The starting design was a nanobody modelled against a thioredoxin family protein from Nocardioides.

Target sequence: MTLGLVRPTTDDDFTDVVLGAAGPVLVAFHAGASAPPYVDDLAYDAPWLTCVRLDADRWPRTPAAYRVLRLPTVLVFAGGEPVLTLDGGQPLVTVRRLLDALR

Starting nanobody: QVKLEESGGGSVQAGGSLRLSCAASGHISRINVMGWFRQVPGKEREGVARIYGRRGNTWYADSVRDRFTISQDNAKNTVYLQMNSLKLEDTAIYYCTLIDNDPGSPPGATVVWGQGTQVTVSS

Predicted complex (target, then binder):
């Protein structure tokens, strides 16, 4: 179930959408249709958090710039830099507790 | 294991100033975020200020912008919150926080919270 709350970002708009954002931005780097299961839940439950996804097969420059070596990988950006690396197997409660420190 | 030690809280009259300190001990990666939250009993915690350790960029809640300044001393793993022009509504328990992001070590990132220090502003 995709609610449309996790918007795509690309190599061409990443700076404006992610680095230029006023608040924290969660970026799910993925290949094809797969993303960590908690990303849709966070987008629904955490309206203070901007959630985007980037297809690393199509947009390889940004993953390379941030040394994203495994897919899926989730990075949280704040203040123009990556501040959290989240792994796709973490329980949602753990992910929410980490994100609370950026709210 | 990282520990946070807060100090500098207390009572002050409105319009006055206080400086909070938070010293981190233990291993801290260069990719980290330190900051301050505050909580009024019966309300949810709210973010006050953060400093992003790699570049030193800062963030402030609108309610404290231009009155509070966060800074860091990397040699001592310490952050400071200078609170000027204090108002009655700044009365709260202030918590230091640390996000330590080490993508090479599972689980990748951890968050540590201080025990809290009381700030009381009176008229």
């Amino acid at each position: 179930m995709t609610l449309g709350l996790v918007r795509p970002t690309t190599d061409d708009d990443f700076t404006d959408v992610v680095l230029g954002a006023a608040g924290p931005v969660l970026v799910a780097f993925h290949a094809g249709a797969s993303a960590p299961p908690y990303v849709d839940d966070l987008a629904y439950d955490a309206p203070w958090l901007t959630c985007v996804r980037l297809d690393a097969d199509r947009w390889p420059r940004t993953p390379a710039a941030y040394r994203v070596l495994r897919l899926p990988t989730v990075l949280v950006f704040a203040g123009g830099e990556p501040v959290l690396t989240l792994d796709g197997g973490q329980p949602l409660v753990t992910v929410r507790r980490l994100l609370d420190a950026l709210r | 294991q990282v520990k946070l030690e807060e100090s500098g809280g207390g009572s002050v009259q409105a319009g006055g100033s206080l400086r909070l300190s938070c010293a981190a001990s233990g291993h801290i990666s260069r990719i980290n975020v330190m900051g301050w939250f505050r909580q009024v009993p019966g309300k949810e915690r709210e973010g006050v200020a953060r400093i992003y350790g790699r570049r030193g960029n800062t963030w402030y809640a609108d309610s404290v912008r231009d009155r509070f300044t966060i800074s860091q001393d990397n040699a001592k793993n310490t952050v400071y919150l200078q609170m000027n022009s204090l108002k009655l509504e700044d009365t709260a328990i202030y918590y230091c926080t640390l996000i330590d992001n080490d993508p090479g070590s599972p689980p990748g990132a951890t968050v540590v919270w201080g025990q809290g220090t009381q700030v009381t502003v009176s008229s």

Residues are numbered sequentially along each chain, without an antibody numbering scheme. The nanobody sat across a target strand, which includes Val83, Leu84 and Thr85, and a helix carrying Leu98, Ala101 and Leu102. Its CDR3 reached both, CDR1 touched the strand, and CDR2 stretched from the target's Gly79 loop to its terminal Arg103. Framework residues Phe37 and Trp113 rested against the helix. Binding was never measured, and every structure and outcome here came from computational prediction.

The starting design served as the current lead, and I99Y/P103N/V111A gave a far lower predicted affinity. In CDR3, Ile99 had nestled among target Leu84, Ala101 and Leu102, Val111 had covered target Leu98 and Ala101, and Pro103 had grazed target Thr85. The mutant could not be placed reliably. Tyrosine may have crowded this hydrophobic patch while alanine left part of it bare.

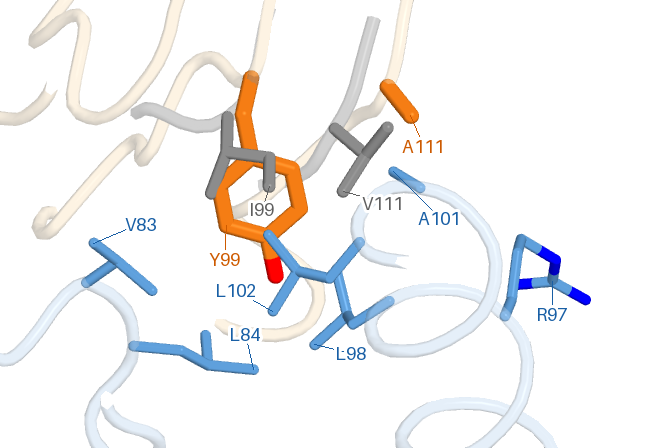
I99Y and V111A near target Leu84, Leu98, Ala101 and Leu102, with old side chains in gray, new ones in orange and target residues in blue. Throughout, dashed lines are the polar contacts of just the one model drawn; the text goes by what most predictions agree on, which may be fewer bonds.

Predicted affinity was also much lower with I31Y/I99M/N101L, which yielded no dependable complex. Ile31 in CDR1 had only brushed target Pro82, but Asn101 in CDR3 had hydrogen bonded to target Thr85, including its backbone. A leucine side chain cannot make such bonds, although the flexible methionine or bulky tyrosine could have shared the blame.

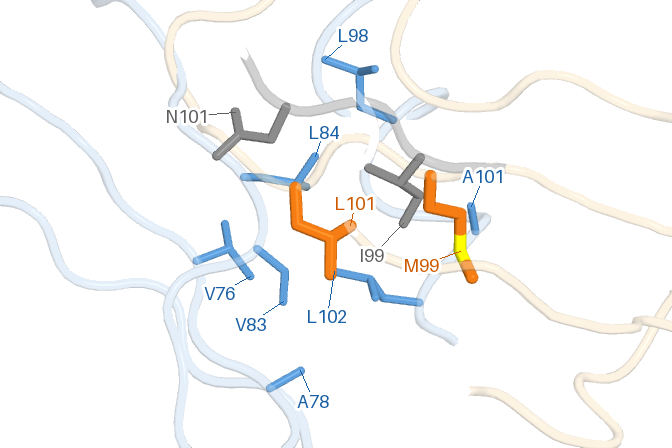
N101L and I99M overlaid on the lead's pose, beside target Val83, Leu84, Ala101 and Leu102.

R54N/N101L left the predicted affinity far below the lead's. Arg54 in CDR2 had lain against target Glu81, so this design removed a positive charge near an acid as well as the amide facing target Thr85. The binding arrangement became uncertain.

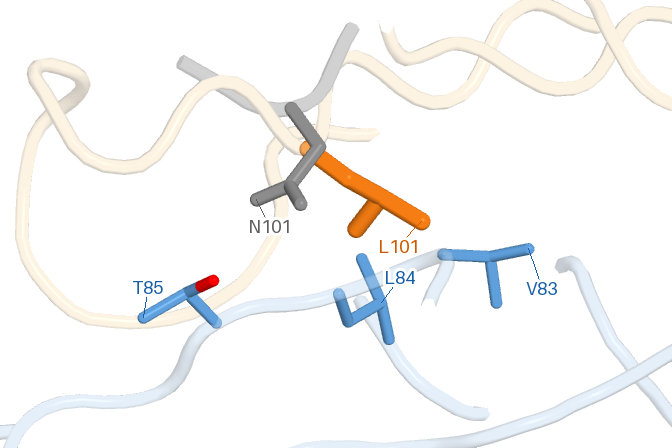
N101L superimposed on the lead's pose, with target Val83, Leu84 and Thr85.

With Y52R/R55I/G108S, predicted affinity fell sharply. In CDR2, Tyr52 had covered target Ala78 and Gly79, while Arg55 skimmed target Glu81; Gly108 in CDR3 had just reached target Thr85. No credible pose emerged. A charged arginine was plausibly a poor cover for the small, nonpolar residues under position 52.

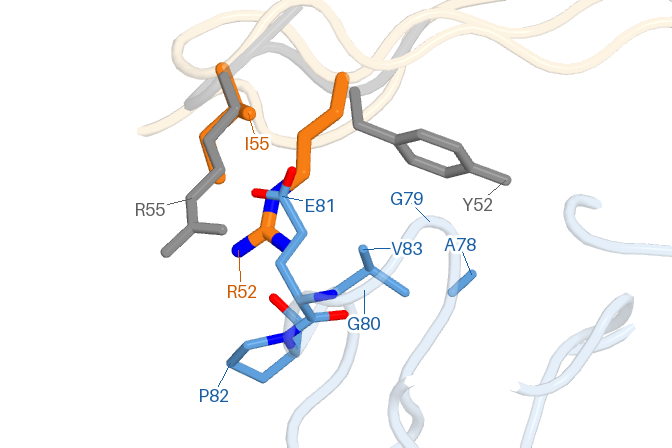
Y52R and R55I laid onto the lead's pose, near target Ala78, Gly79 and Glu81.

The design carrying I99W/N101I had a much lower predicted affinity. It put the largest side chain into the space between target Leu84 and Leu102, and replaced the hydrogen bonding partner of target Thr85 with a hydrocarbon. Either could explain why it found no settled position.

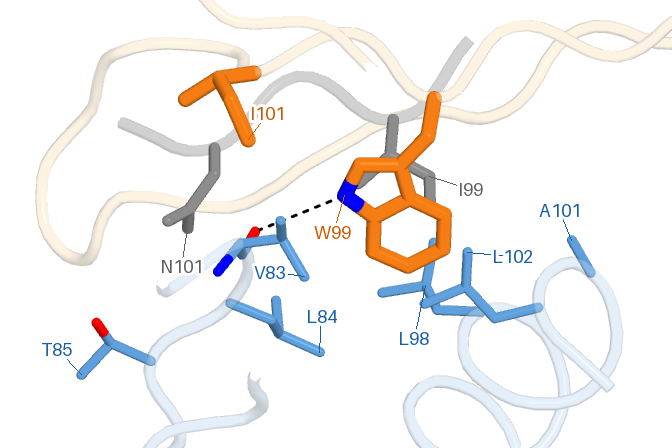
I99W and N101I among target Leu84, Thr85, Ala101 and Leu102.

R50V/N101H brought a steep drop in predicted affinity. Arg50 in CDR2 had leaned on target Leu102 and hydrogen bonded to the backbone of target Leu102 and Arg103, which valine cannot do. Histidine at 101 remained polar, but its ring offers a different geometry from an amide. The complex could not be modelled with confidence.

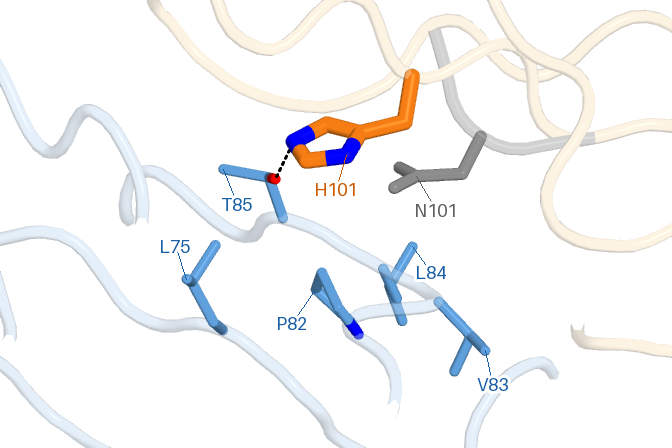
N101H beside target Val83, Leu84 and Thr85.

For Y52Q/R55N, predicted affinity was again far lower, and the placement was unreliable. Both CDR2 positions became neutral amides, which probably gave up nonpolar cover over target Ala78 and some attraction to target Glu81.

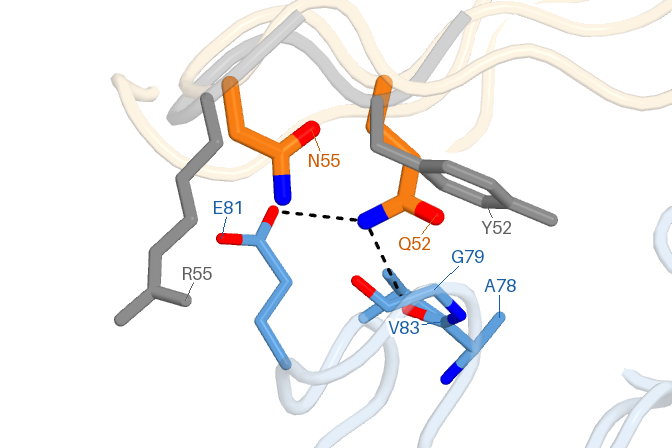
Y52Q and R55N near target Ala78, Gly79 and Glu81.

R50K/T110A lowered the predicted affinity. Lys50 still touched target Leu102 and bonded to the backbone of target Arg103, but the bond to the Leu102 backbone was gone. Position 110 in CDR3 grazed target Leu98 as before. Elsewhere, binder Asn32 gained a bond to the target Val83 backbone, while Ile99 and Asn101 lost some strand contacts. Charge alone seemed insufficient at 50, perhaps because arginine's broad guanidinium group bridges acceptors better than lysine's amine.

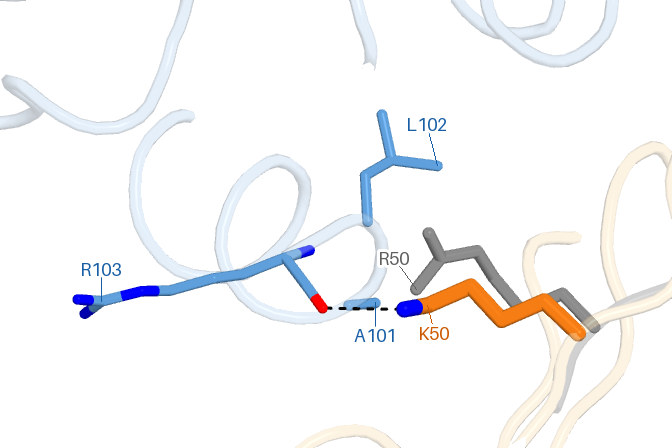
R50K next to target Ala101, Leu102 and Arg103.

A large loss of predicted affinity followed V33A/I99T. Val33 in CDR1 had rested on target Val83, and Ile99 had spanned strand and helix. Shrinking both, and making one polar, presumably left hydrophobic surface poorly covered; no convincing pose remained.

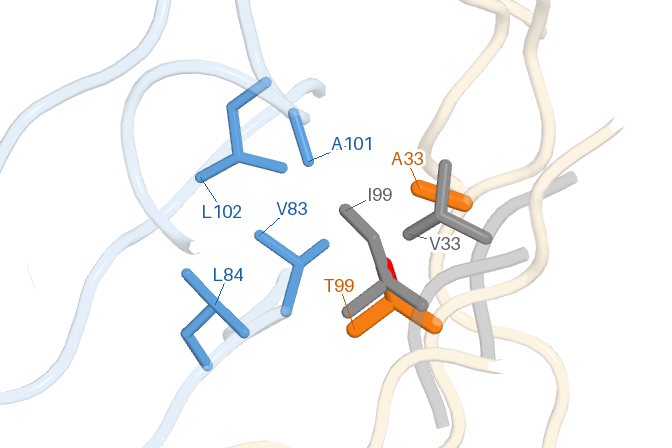
I99T and V33A with target Val83, Leu84, Ala101 and Leu102.

R50S/W59I likewise came out far lower in predicted affinity, without a trustworthy complex. Serine was probably too short to reach the backbone that Arg50 had held. Trp59, also in CDR2, had made only glancing contact with target Arg103.

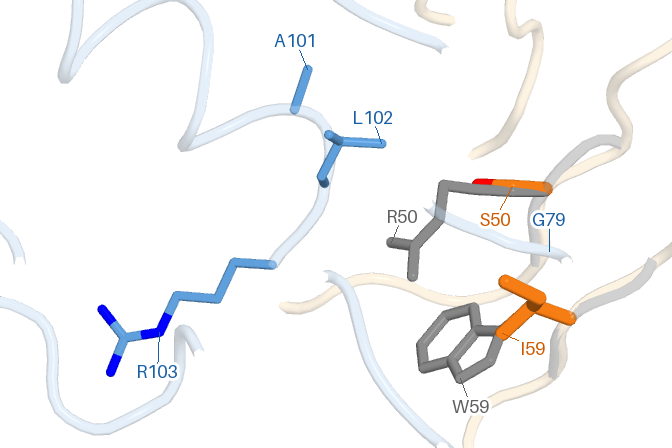
R50S and W59I overlaid on the lead's pose, near target Leu102 and Arg103.

With I99L/P107T, predicted affinity was higher. Leu99 kept target Leu84 and Leu102 but left Ala101, and Thr107 in CDR3 lost proline's faint contacts with target Thr85 and Gln90. Binder Val33 now reached target Leu102, Val111 shifted from target Ala101 to Arg97, and Asn101 retained only its backbone bond to target Thr85. Leucine preserves isoleucine's size while branching farther out, which may have fitted better, though these mixed contact changes did not explain the gain. This design became the current lead.

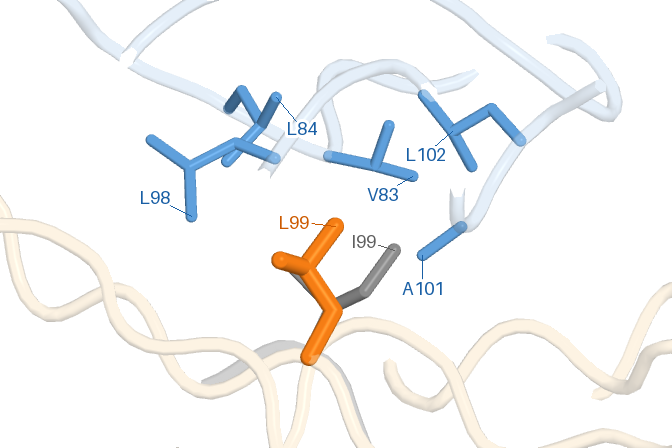
I99L among target Leu84, Leu98, Ala101 and Leu102.

R54G/N57T, made on that new lead, raised the predicted affinity further. Arg54 had by then been only brushing target Glu81, whereas Gly54 bonded to it through its own backbone. Thr57 gave up asparagine's bond to the target Gly79 backbone, and Leu99 traded target Leu102 for Leu98. Glycine's flexibility may have let CDR2 settle differently. Both mutations were carried forward.

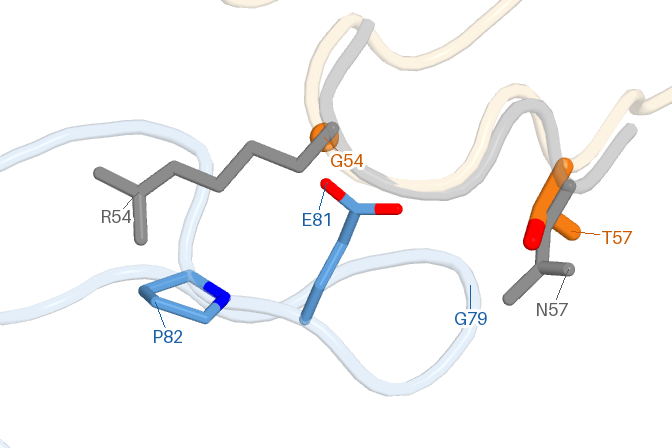
N57T and R54G beside target Gly79, Glu81 and Pro82.

Predicted affinity was far lower for R50Q/A109V, whose placement was uncertain. Glutamine can donate hydrogen bonds but lacks arginine's reach and charge. Ala109 in CDR3 had been lying against target Leu98, where valine may have needed more room.

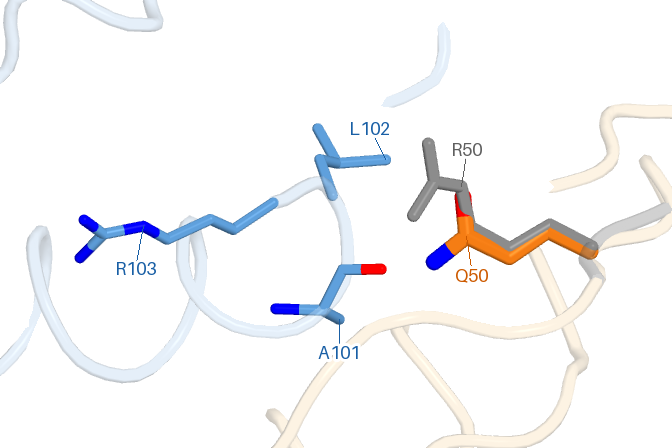
R50Q superimposed on the lead's pose, with target Ala101, Leu102 and Arg103.

I31V/Y52V/D100Q gave a higher predicted affinity. Val31 met target Val83, where isoleucine had no lasting contact. Val52 kept target Ala78 and Glu81 but released Gly79 and Val83, and the binder's new Gln100 in CDR3 lightly touched target Val83 and Leu84. Binder Arg55, Thr57 and Leu99 gained contacts with target Glu81, Gly79 and Ala101, respectively, while the hydrogen bonds from Asn32 and Gly54 disappeared. Compact nonpolar residues and one less negative charge may have suited this strand, but their contributions could not be separated. This design took over as the current lead.

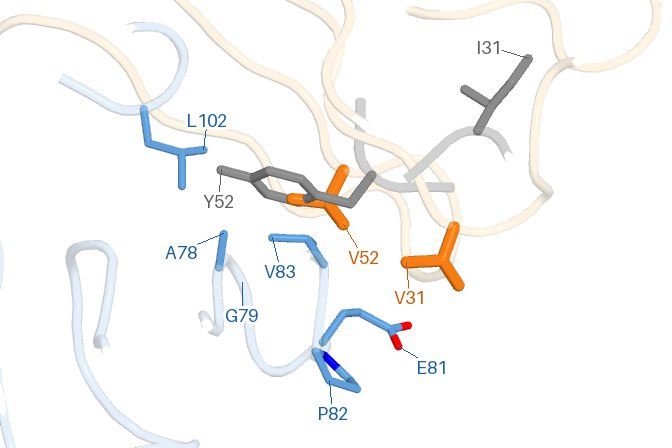
Y52V and I31V near target Ala78, Gly79, Glu81 and Val83.

V33F/N101L cut the predicted affinity severely and left no reliable pose. Val33 had fitted between target Val83 and Leu102, where a phenyl ring was possibly too large. Leucine at 101 once more removed the bond to the target Thr85 backbone.

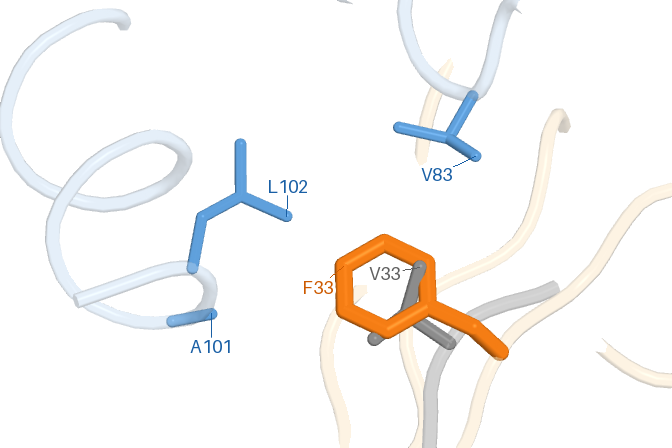
V33F with target Val83, Ala101 and Leu102.

The predicted affinity of R50I/T110P was much lower too. Isoleucine could not replace Arg50's hydrogen bonds, and proline may have distorted CDR3 where Thr110 had skimmed target Leu98. The model did not settle on a complex.

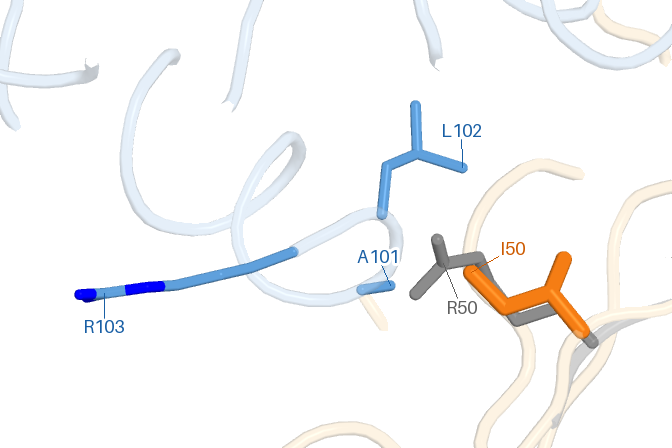
R50I laid onto the lead's pose, beside target Leu102 and Arg103.

T57N/N101F produced a far lower predicted affinity. In the lead, Thr57 had come to touch target Gly79 and bond to its backbone, and asparagine did the same. Phe101, however, lost both target Leu84 and Thr85, while binder Leu99 and Trp113 lost contacts with the helix. That pointed to position 101 as the likelier cause.

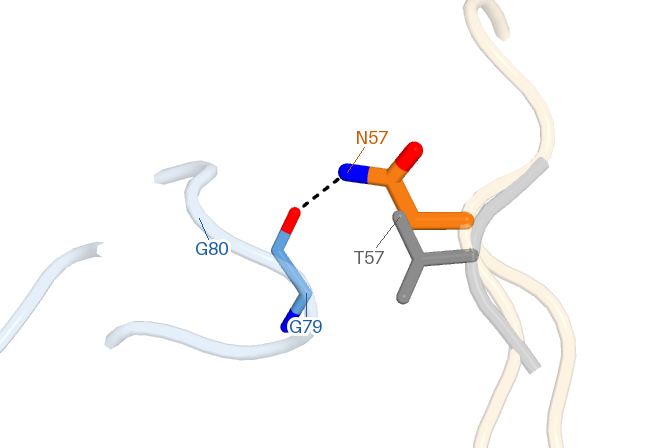
T57N beside target Gly79 and Gly80.

With R50Q/G54H/T107Q, predicted affinity dropped far below the lead's, and no dependable pose was found. Gly54 had no steady contact by this stage, but Thr107 had settled against target Gln90 and Thr94. Disturbing that contact, stiffening CDR2 or losing Arg50's bonds could each have contributed.

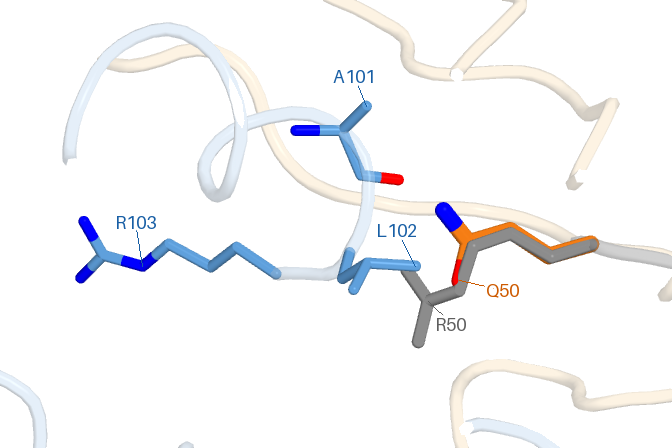
R50Q overlaid on the lead's pose, near target Ala101, Leu102 and Arg103.

V31A/L99P resulted in a much lower predicted affinity. Ala31 touched target Glu81 instead of Val83, and Pro99 lost target Leu98 while keeping Leu84, Ala101 and Leu102. Binder Phe37, Val111 and Trp113 also lost contacts, and new ones, including a backbone bond between binder Thr107 and target Asp87, evidently did not compensate. The smaller side chains probably filled the interface less well.

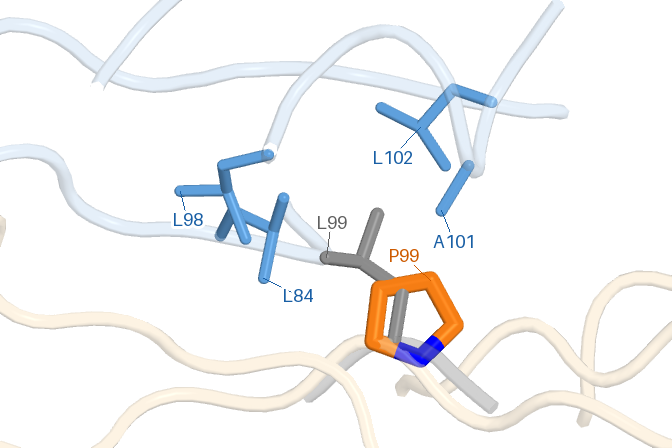
L99P among target Leu84, Leu98, Ala101 and Leu102.

The best design overall carried I31V/Y52V/R54G/N57T/I99L/D100Q/P107T. Its predicted affinity was far higher than that of the starting nanobody, and its interface was modelled with confidence.

Final sequence: QVKLEESGGGSVQAGGSLRLSCAASGHISRVNVMGWFRQVPGKEREGVARIVGGRGTTWYADSVRDRFTISQDNAKNTVYLQMNSLKLEDTAIYYCTLLQNDPGSPTGATVVWGQGTQVTVSS

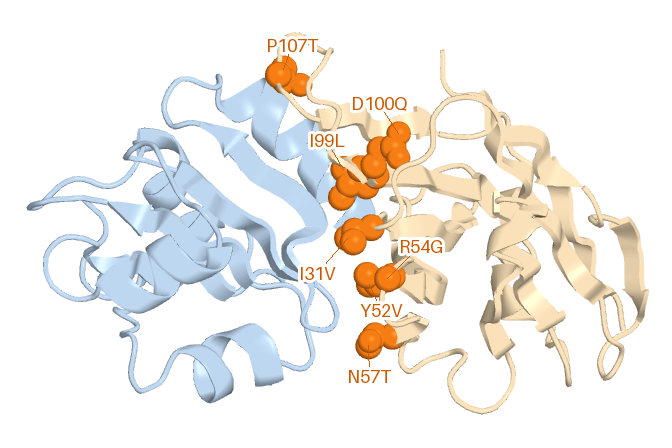
The whole final complex, with the target in pale blue, the binder in pale orange and side chains that differ from the start as orange spheres.

Because mutations always came in groups, the preferences at each position remain inferences. The predictions favored a medium aliphatic side chain at binder position 99, with leucine contacting target Leu84, Leu98, Ala101 and Leu102. Around it they favored compact nonpolar residues: Val31 and Val33 over target Val83, Val52 by target Ala78, and Ala109 and Val111 against target Leu98. Framework Phe37 and Trp113 added contacts at the helix end, Arg55 and Thr57 met target Glu81 and Gly79, and Thr107 lay against target Gln90 and Thr94.

The predictions also favored two polar anchors on the target's backbone, binder Arg50 for Leu102 and Arg103, and binder Asn101 for Thr85. Every design that replaced either had a lower predicted affinity. The other changes to avoid, on the same evidence, were aromatics, methionine, threonine or proline at 99, shrinking or enlarging Val33, and arginine or glutamine at 52.